A nanobody against an Actinomycetota DUF5318 protein

The starting design is a 116-residue nanobody that sits on its target, a DUF5318 domain-containing protein from Actinomycetota, mainly through its CDR3 loop. Every structure and every claim about binding here is computed, not measured.

Target: MSGDFSRSGNTSELASIDYLLAKKSLLREYKAGQIAKHELCDAHPDLIRAAKSIGMPSGELCEVCGSGDIVHVSYAFGPKLPSHGRCISGSDELARLRATVSQFTCYVVEVCPECHWNHLVRQF

Starting nanobody: QVQLQESGGGLVQPGGSLRLSCAASGDLSGLYAMGWYRQSPGKQRELVATISNDGSTKHVYSVKGRFTISRENAKNAWYLQMNSLKPEDTGVYYCHARFLFNLRSWGQGTQVTVSS

In silico complex, binder last:
Amino acid sequence: MSGDFSRSGNTSELASIDYLLAKKSLLREYKAGQIAKHELCDAHPDLIRAAKSIGMPSGELCEVCGSGDIVHVSYAFGPKLPSHGRCISGSDELARLRATVSQFTCYVVEVCPECHWNHLVRQF
Amino acid sequence: QVQLQESGGGLVQPGGSLRLSCAASGDLSGLYAMGWYRQSPGKQRELVATISNDGSTKHVYSVKGRFTISRENAKNAWYLQMNSLKPEDTGVYYCHARFLFNLRSWGQGTQVTVSS
Repeated sequence: MSGDFSRSGNTSELASIDYLLAKKSLLREYKAGQIAKHELCDAHPDLIRAAKSIGMPSGELCEVCGSGDIVHVSYAFGPKLPSHGRCISGSDELARLRATVSQFTCYVVEVCPECHWNHLVRQF
Repeated sequence: QVQLQESGGGLVQPGGSLRLSCAASGDLSGLYAMGWYRQSPGKQRELVATISNDGSTKHVYSVKGRFTISRENAKNAWYLQMNSLKPEDTGVYYCHARFLFNLRSWGQGTQVTVSS
């Protein structure tokens, strides 16, 4: 008679941090008049350019301006990468980074190309 | 997640000095500036000083020449040296971190009281 087999359900998953609550808190301050639009809509010109050229549609409208279509842009940061981050244009580039760079964090950023709102969505 | 812990506040006589410390723990990836804010009774929180990753600093006019923001990279710590303190400097002082992509973190605050 074979004994019972059980599989441990303890799998290490990749570290992933979601920033939805932080975003909602910041937008709440904005809507209450406690923070100015120009303090939120401060996307760097390089980020805006990336958003317009390779941004992935999110299906959501911008909560700050109400009219812009939010896109997502991904950046890699790490000791052997540029200090302002390396923009990742697709899954193939991410795979190459994982194969050739031992230390980096990938940030997914939401961007409004119209009003230049931006916020971190997740990192991994 | 980043946690900021202030220390060094207290009661001091006019003309005295205090040094506030802000210790940061957690993931500091994307940090590009640290600052000190203060909130006096009945007033809105206001900026006091900032220090960027490149070491450049800014101080508001009311504290120019009296307060100095600094950092100690080895300890993930930032400081506000406050000299020639005045009663109008009384308030709760907050450490504030600015990260890329609009992330922000606040400390709990430390009370500074300047009174004879």

Numbering is sequential along each chain, with no antibody scheme. The nanobody's Leu100, Phe101 and Leu103 lie against largely hydrophobic target side chains, and Phe101 also pairs its backbone with the target's Leu120. Its Asn102 and Arg104 hydrogen-bond to the target's backbone, while its Arg98 forms a salt bridge with the target's Asp42. Each round mutates the working design, the best so far, and is compared with it.

The first round combines F101H and R104F. The nanobody's Phe101 contacts the target's Leu47, Phe77, Tyr107, Val109, His119 and Leu120, and Arg104 touches target Leu26 and bonds to the backbone of Glu39. Computed binding goes down sharply, and the starting design stays. No reliable pose emerges. A polar ring in a greasy site and the loss of a hydrogen-bond donor could each be responsible.

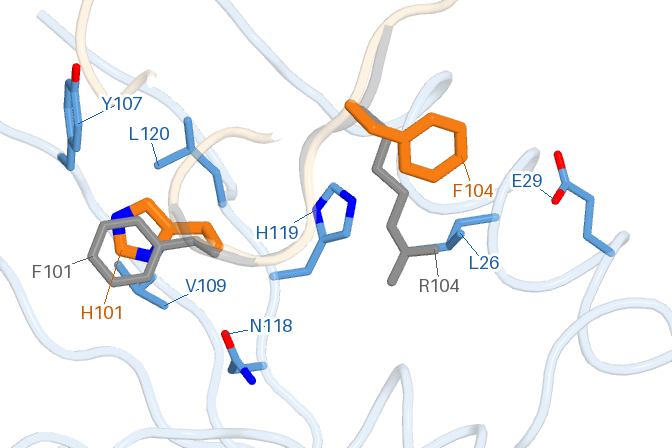
F101H and R104F overlaid on the earlier pose, with old side chains gray, new ones orange and target residues, including Leu26, Tyr107 and Leu120, blue. Here and below, any dashes link polar atoms that lie close in one sampled model; some don't hold up in repeat predictions, and the text doesn't count them.

Next comes S29W in CDR1, where the serine only grazes the target's Tyr107. This is predicted to boost binding and becomes the working design. Trp29 lies against the target's Phe77 and Tyr107, while the nanobody's Leu100 gives up Phe77 and its Phe101 gives up both. The large indole probably covers this aromatic patch as a serine cannot.

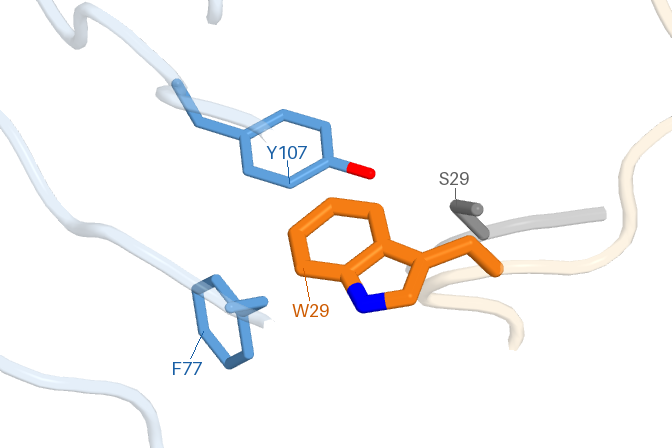
S29W beside target Phe77 and Tyr107.

W29M replaces that indole, and its contacts with the two target rings, with a flexible chain. The variant ranks about level, so Trp29 is kept. Met29 reaches only Phe77, but the nanobody's Leu100 and Phe101 recover their earlier contacts. The loops seem able to share the patch in more than one way.

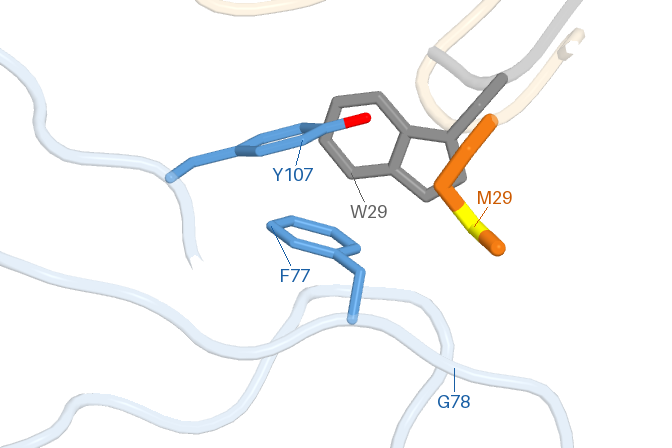
W29M with target Phe77, Gly78 and Tyr107.

Round four pairs F101N with N102V. Phe101 rests on the target's Leu47, Val109, His119 and Leu120, while Asn102 touches target Leu26, Leu40 and His119 and bonds to the backbone of Leu40 and Asn118. The modelled interaction gets much weaker, and both mutations are dropped. The nanobody cannot be placed with confidence, plausibly because 101 loses its hydrophobic ring and valine has no side-chain group for hydrogen bonding.

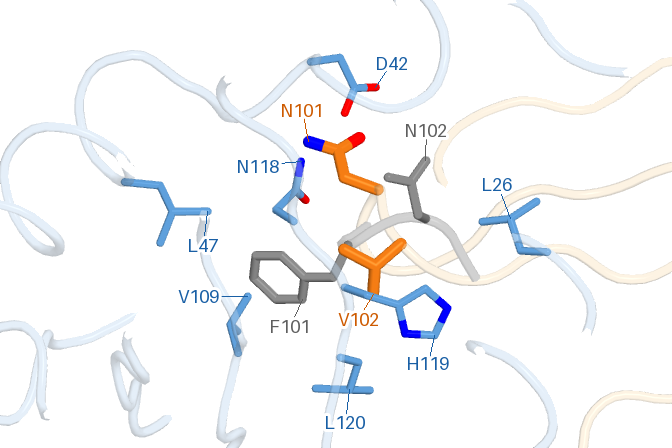
F101N and N102V overlaid on the earlier pose, near target Leu47, Asn118 and Leu120.

W29Y and F101S follow, altering the residue on target Phe77 and Tyr107 and the one on Leu47, Val109, His119 and Leu120. The pair ranks far lower and is set aside, again without a dependable pose. Every variant so far with a polar residue at 101 has fared badly, which casts suspicion there, although each carries a second mutation.

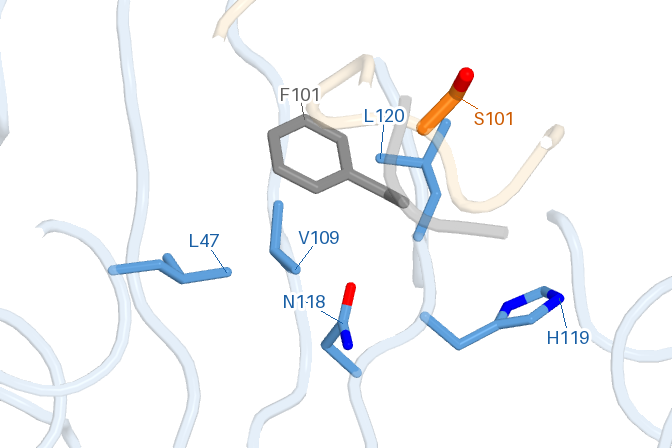
F101S among target Leu47, Val109, His119 and Leu120.

Round six makes Y32S and L103I. Tyr32 only brushes the target's Asp42, and Leu103 lies on its Tyr19 and Leu120. Computed binding goes up, and both mutations are carried forward. Ser32 makes no lasting contact and Ile103 keeps the same partners, so the contacts do not explain the gain.

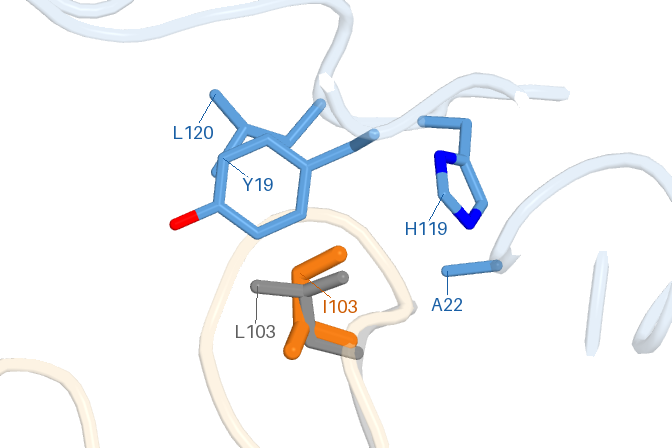
L103I beside target Tyr19 and Leu120.

S32L and F101W then change a serine with no stable partner and a phenylalanine now touching the target's Met1, Leu47, Val109, His119 and Leu120. The combination is computed to be favorable and joins the working design. Leu32 meets target Phe5. Trp101 keeps the backbone pairing and trades Leu47 for Phe77 and Tyr107. Elsewhere, the nanobody's Trp29 gains a hydrogen bond to the backbone of target Ser6, and its Arg98 loses one to that of Glu39. Broader hydrophobic cover, extending to the target's N-terminal loop, may be the reason, and either mutation could contribute.

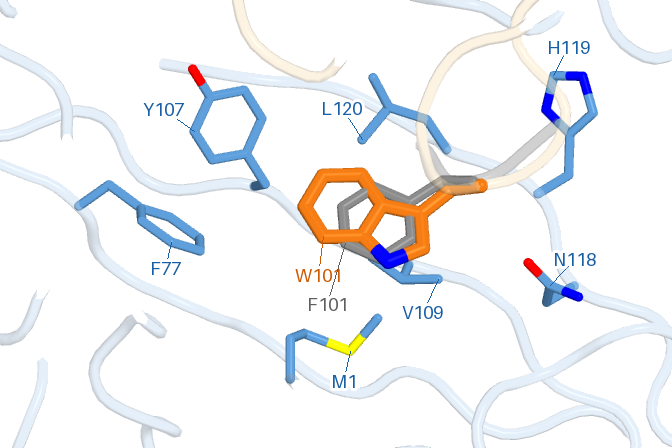
F101W with target Met1, Phe77, Tyr107, Val109 and Leu120.

G30A adds a methyl group to a glycine in faint contact with the target's Phe5. It is predicted to diminish binding, so Gly30 stays. Ala30 finds no steady partner, the nanobody's Leu32 and Leu100 leave Phe5, and Trp29 loses its bond to Ser6. Glycine perhaps allows a backbone shape or close approach that these neighbours need.

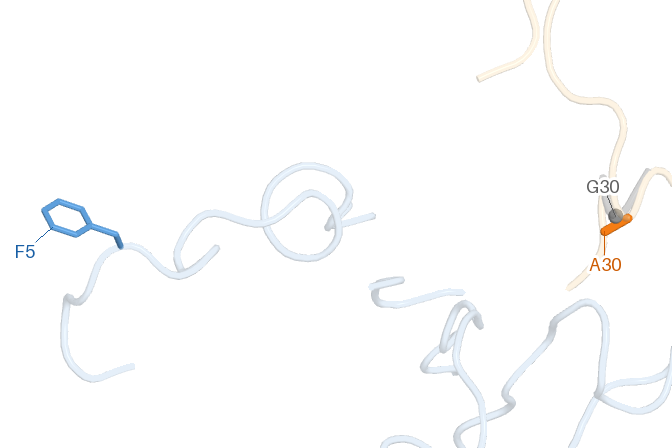
G30A next to target Phe5.

Round nine brings D27Y and W29F. Asp27 forms a salt bridge with the target's Arg7. Trp29 by now contacts target Phe5, Arg7, Phe77 and Tyr107 and bonds to the backbone of Phe5 and Ser6. Computed binding falls steeply, and neither mutation is kept. The pose shifts, Tyr27 has no lasting contact, Phe29 retains only Phe77 and Tyr107, and the nanobody's Leu32 and Leu100 lose Phe5. Removing both the negative charge and the indole probably releases the N-terminal loop.

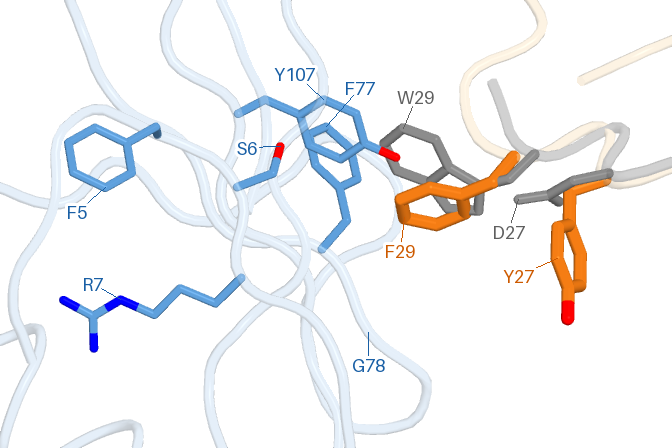
D27Y and W29F with target Phe5, Ser6, Arg7, Phe77 and Tyr107.

L32K and I103L alter the leucine on target Phe5 and the isoleucine on target Tyr19 and Leu120. This variant ranks lower, leaving the working design unchanged. Leu103 touches the same residues, and Lys32 forms a salt bridge with the target's Asp42, but the nanobody's Asp27 loses Arg7 and its Trp29 loses Phe5. The new ion pair may not repay those losses, though the return to leucine at 103 could also matter.

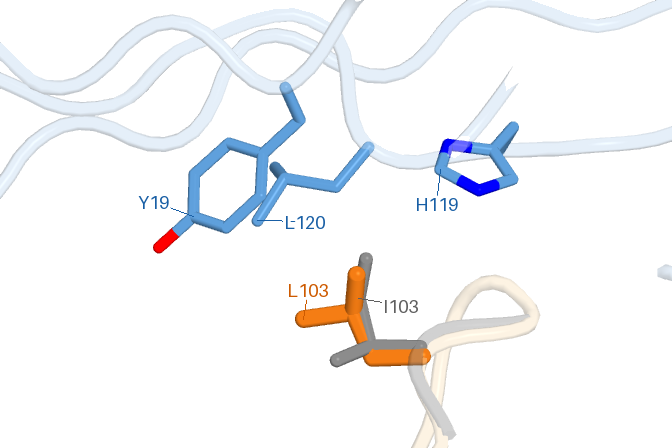
I103L with target Tyr19, His119 and Leu120.

N102L and R104A replace two residues that hydrogen-bond to the target's backbone, Asn102 at Leu40 and Asn118 and Arg104 at Glu39. The pair is computed to be highly unfavorable and is discarded. No trustworthy pose is found. Neither new side chain can hydrogen-bond, so CDR3 probably loses anchors that help position it.

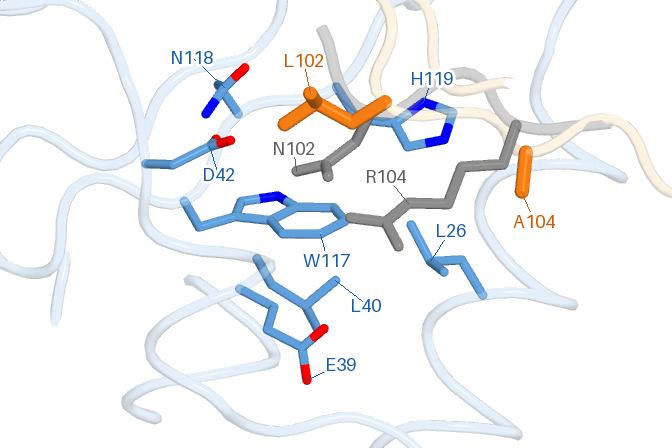
N102L and R104A overlaid on the earlier pose, near target Glu39, Leu40 and Asn118.

Round twelve makes W29S and W101F. Trp29 spans the target's N-terminal loop and aromatic patch, and Trp101 contacts target Met1, Phe77, Tyr107, Val109, His119 and Leu120. The modelled interaction gets far weaker, so both tryptophans remain. Ser29 merely skims Tyr107, and Phe101 exchanges Met1 for Leu47. The nanobody's Asp27 loses Arg7, and its Leu32 and Leu100 lose Phe5, suggesting that the loop depends on at least one indole.

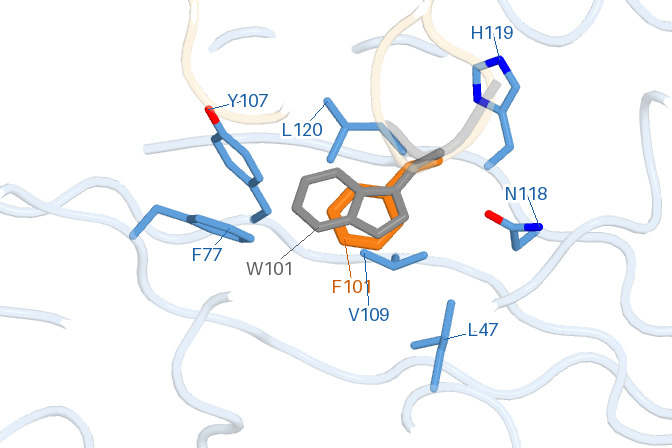
W101F among target Leu47, Phe77, Tyr107 and Leu120.

W29T with W101F replaces the same two tryptophans, which share target Phe77 and Tyr107. Computed binding goes down, and the working design stands. Phe101 sits as in the last round and the same Arg7 and Phe5 contacts vanish, but Thr29 rests on both target rings and the nanobody's Leu100 regains Phe77. Threonine's extra methyl group may explain why this loss is smaller than with serine.

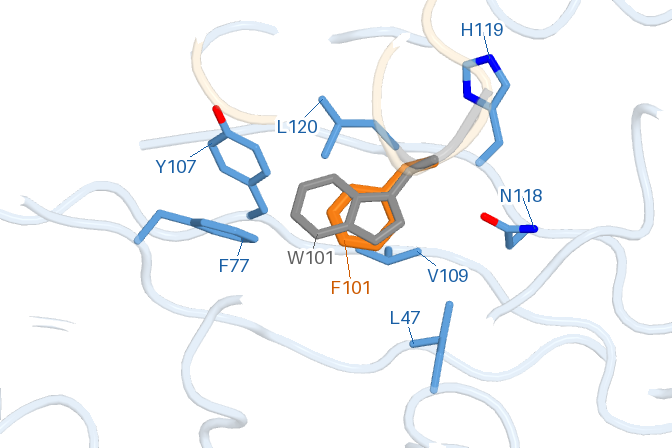
W101F near target Phe77, Tyr107, Val109 and His119.

R98P and L100R change the arginine paired with target Asp42 and the leucine lying on target Met1 and Phe5. The result ranks much lower and is not adopted. Its placement is too uncertain to read contacts from. Proline removes the salt bridge and constrains the backbone, while arginine brings charge to a nonpolar spot, and either could be costly.

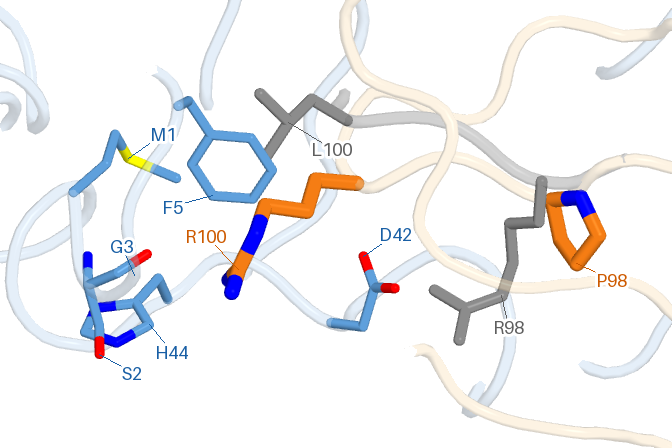
R98P and L100R overlaid on the earlier pose, near target Met1, Phe5 and Asp42.

W29S alone takes away the indole touching target Phe5, Ser6, Arg7, Phe77 and Tyr107. It is predicted to diminish binding, and Trp29 is retained. Ser29 holds no steady contact, and the nanobody's Asp27, Leu32 and Leu100 again lose Arg7 and Phe5. Trp29 thus appears to organize the hold on this loop. The drop is milder than when W101F accompanies it, which suggests that Trp101 also contributes.

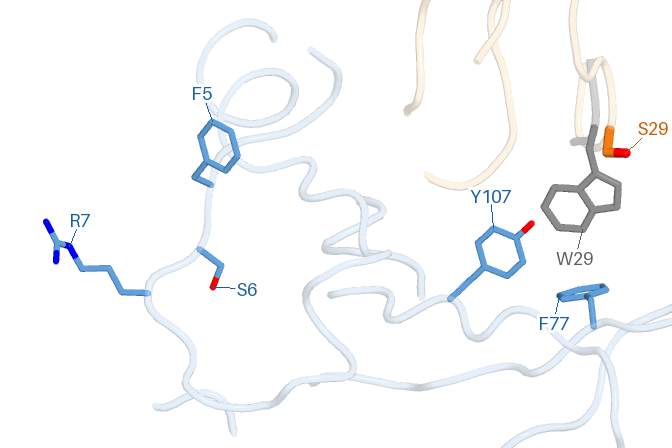
W29S with target Phe5, Ser6, Arg7, Phe77 and Tyr107.

L100H puts an imidazole where leucine contacts the target's Met1 and Phe5. The modelled interaction gets weaker, so Leu100 stays. His100 has no stable partner, the nanobody's Asp27 loses Arg7, and its Trp29 loses Phe5. A nonpolar side chain here probably helps keep the target's loop against CDR1.

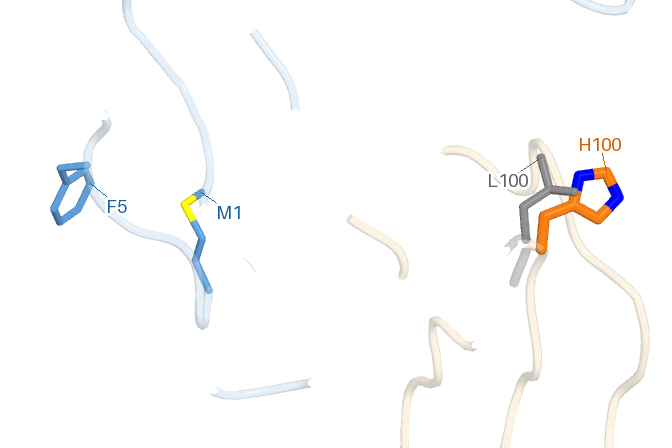
L100H beside target Met1 and Phe5.

The best design overall is the one from round seven, which differs from the start by S29W, Y32L, F101W and L103I. It ranks far higher in predicted binding, and its interface is modelled with confidence.

Final nanobody: QVQLQESGGGLVQPGGSLRLSCAASGDLWGLLAMGWYRQSPGKQRELVATISNDGSTKHVYSVKGRFTISRENAKNAWYLQMNSLKPEDTGVYYCHARFLWNIRSWGQGTQVTVSS

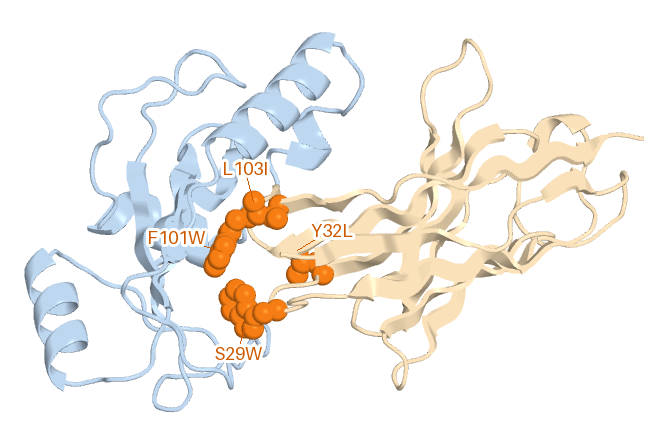
The whole final complex, with the target pale blue, the nanobody pale orange and side chains that differ from the start as orange spheres.

Against this target, the predictions favor a large aromatic at nanobody position 101, preferably tryptophan, covering the target's Phe77, Tyr107, Val109 and His119 and pairing with the backbone of Leu120. Around it they favor hydrogen-bonding Asn102 and Arg104, a positive Arg98 facing target Asp42, and an aliphatic residue at 103 on target Tyr19 and Leu120, though these were only varied in pairs. For the target's N-terminal loop, they favor Trp29 bridging to the aromatic patch, leucines at 32 and 100 on target Phe5, glycine at 30, and an acidic residue at 27 facing target Arg7. They point away from polar residues at 100 and 101, small residues at 29, nonpolar replacements at 102 and 104, and a new salt bridge gained at the cost of the hold on Phe5.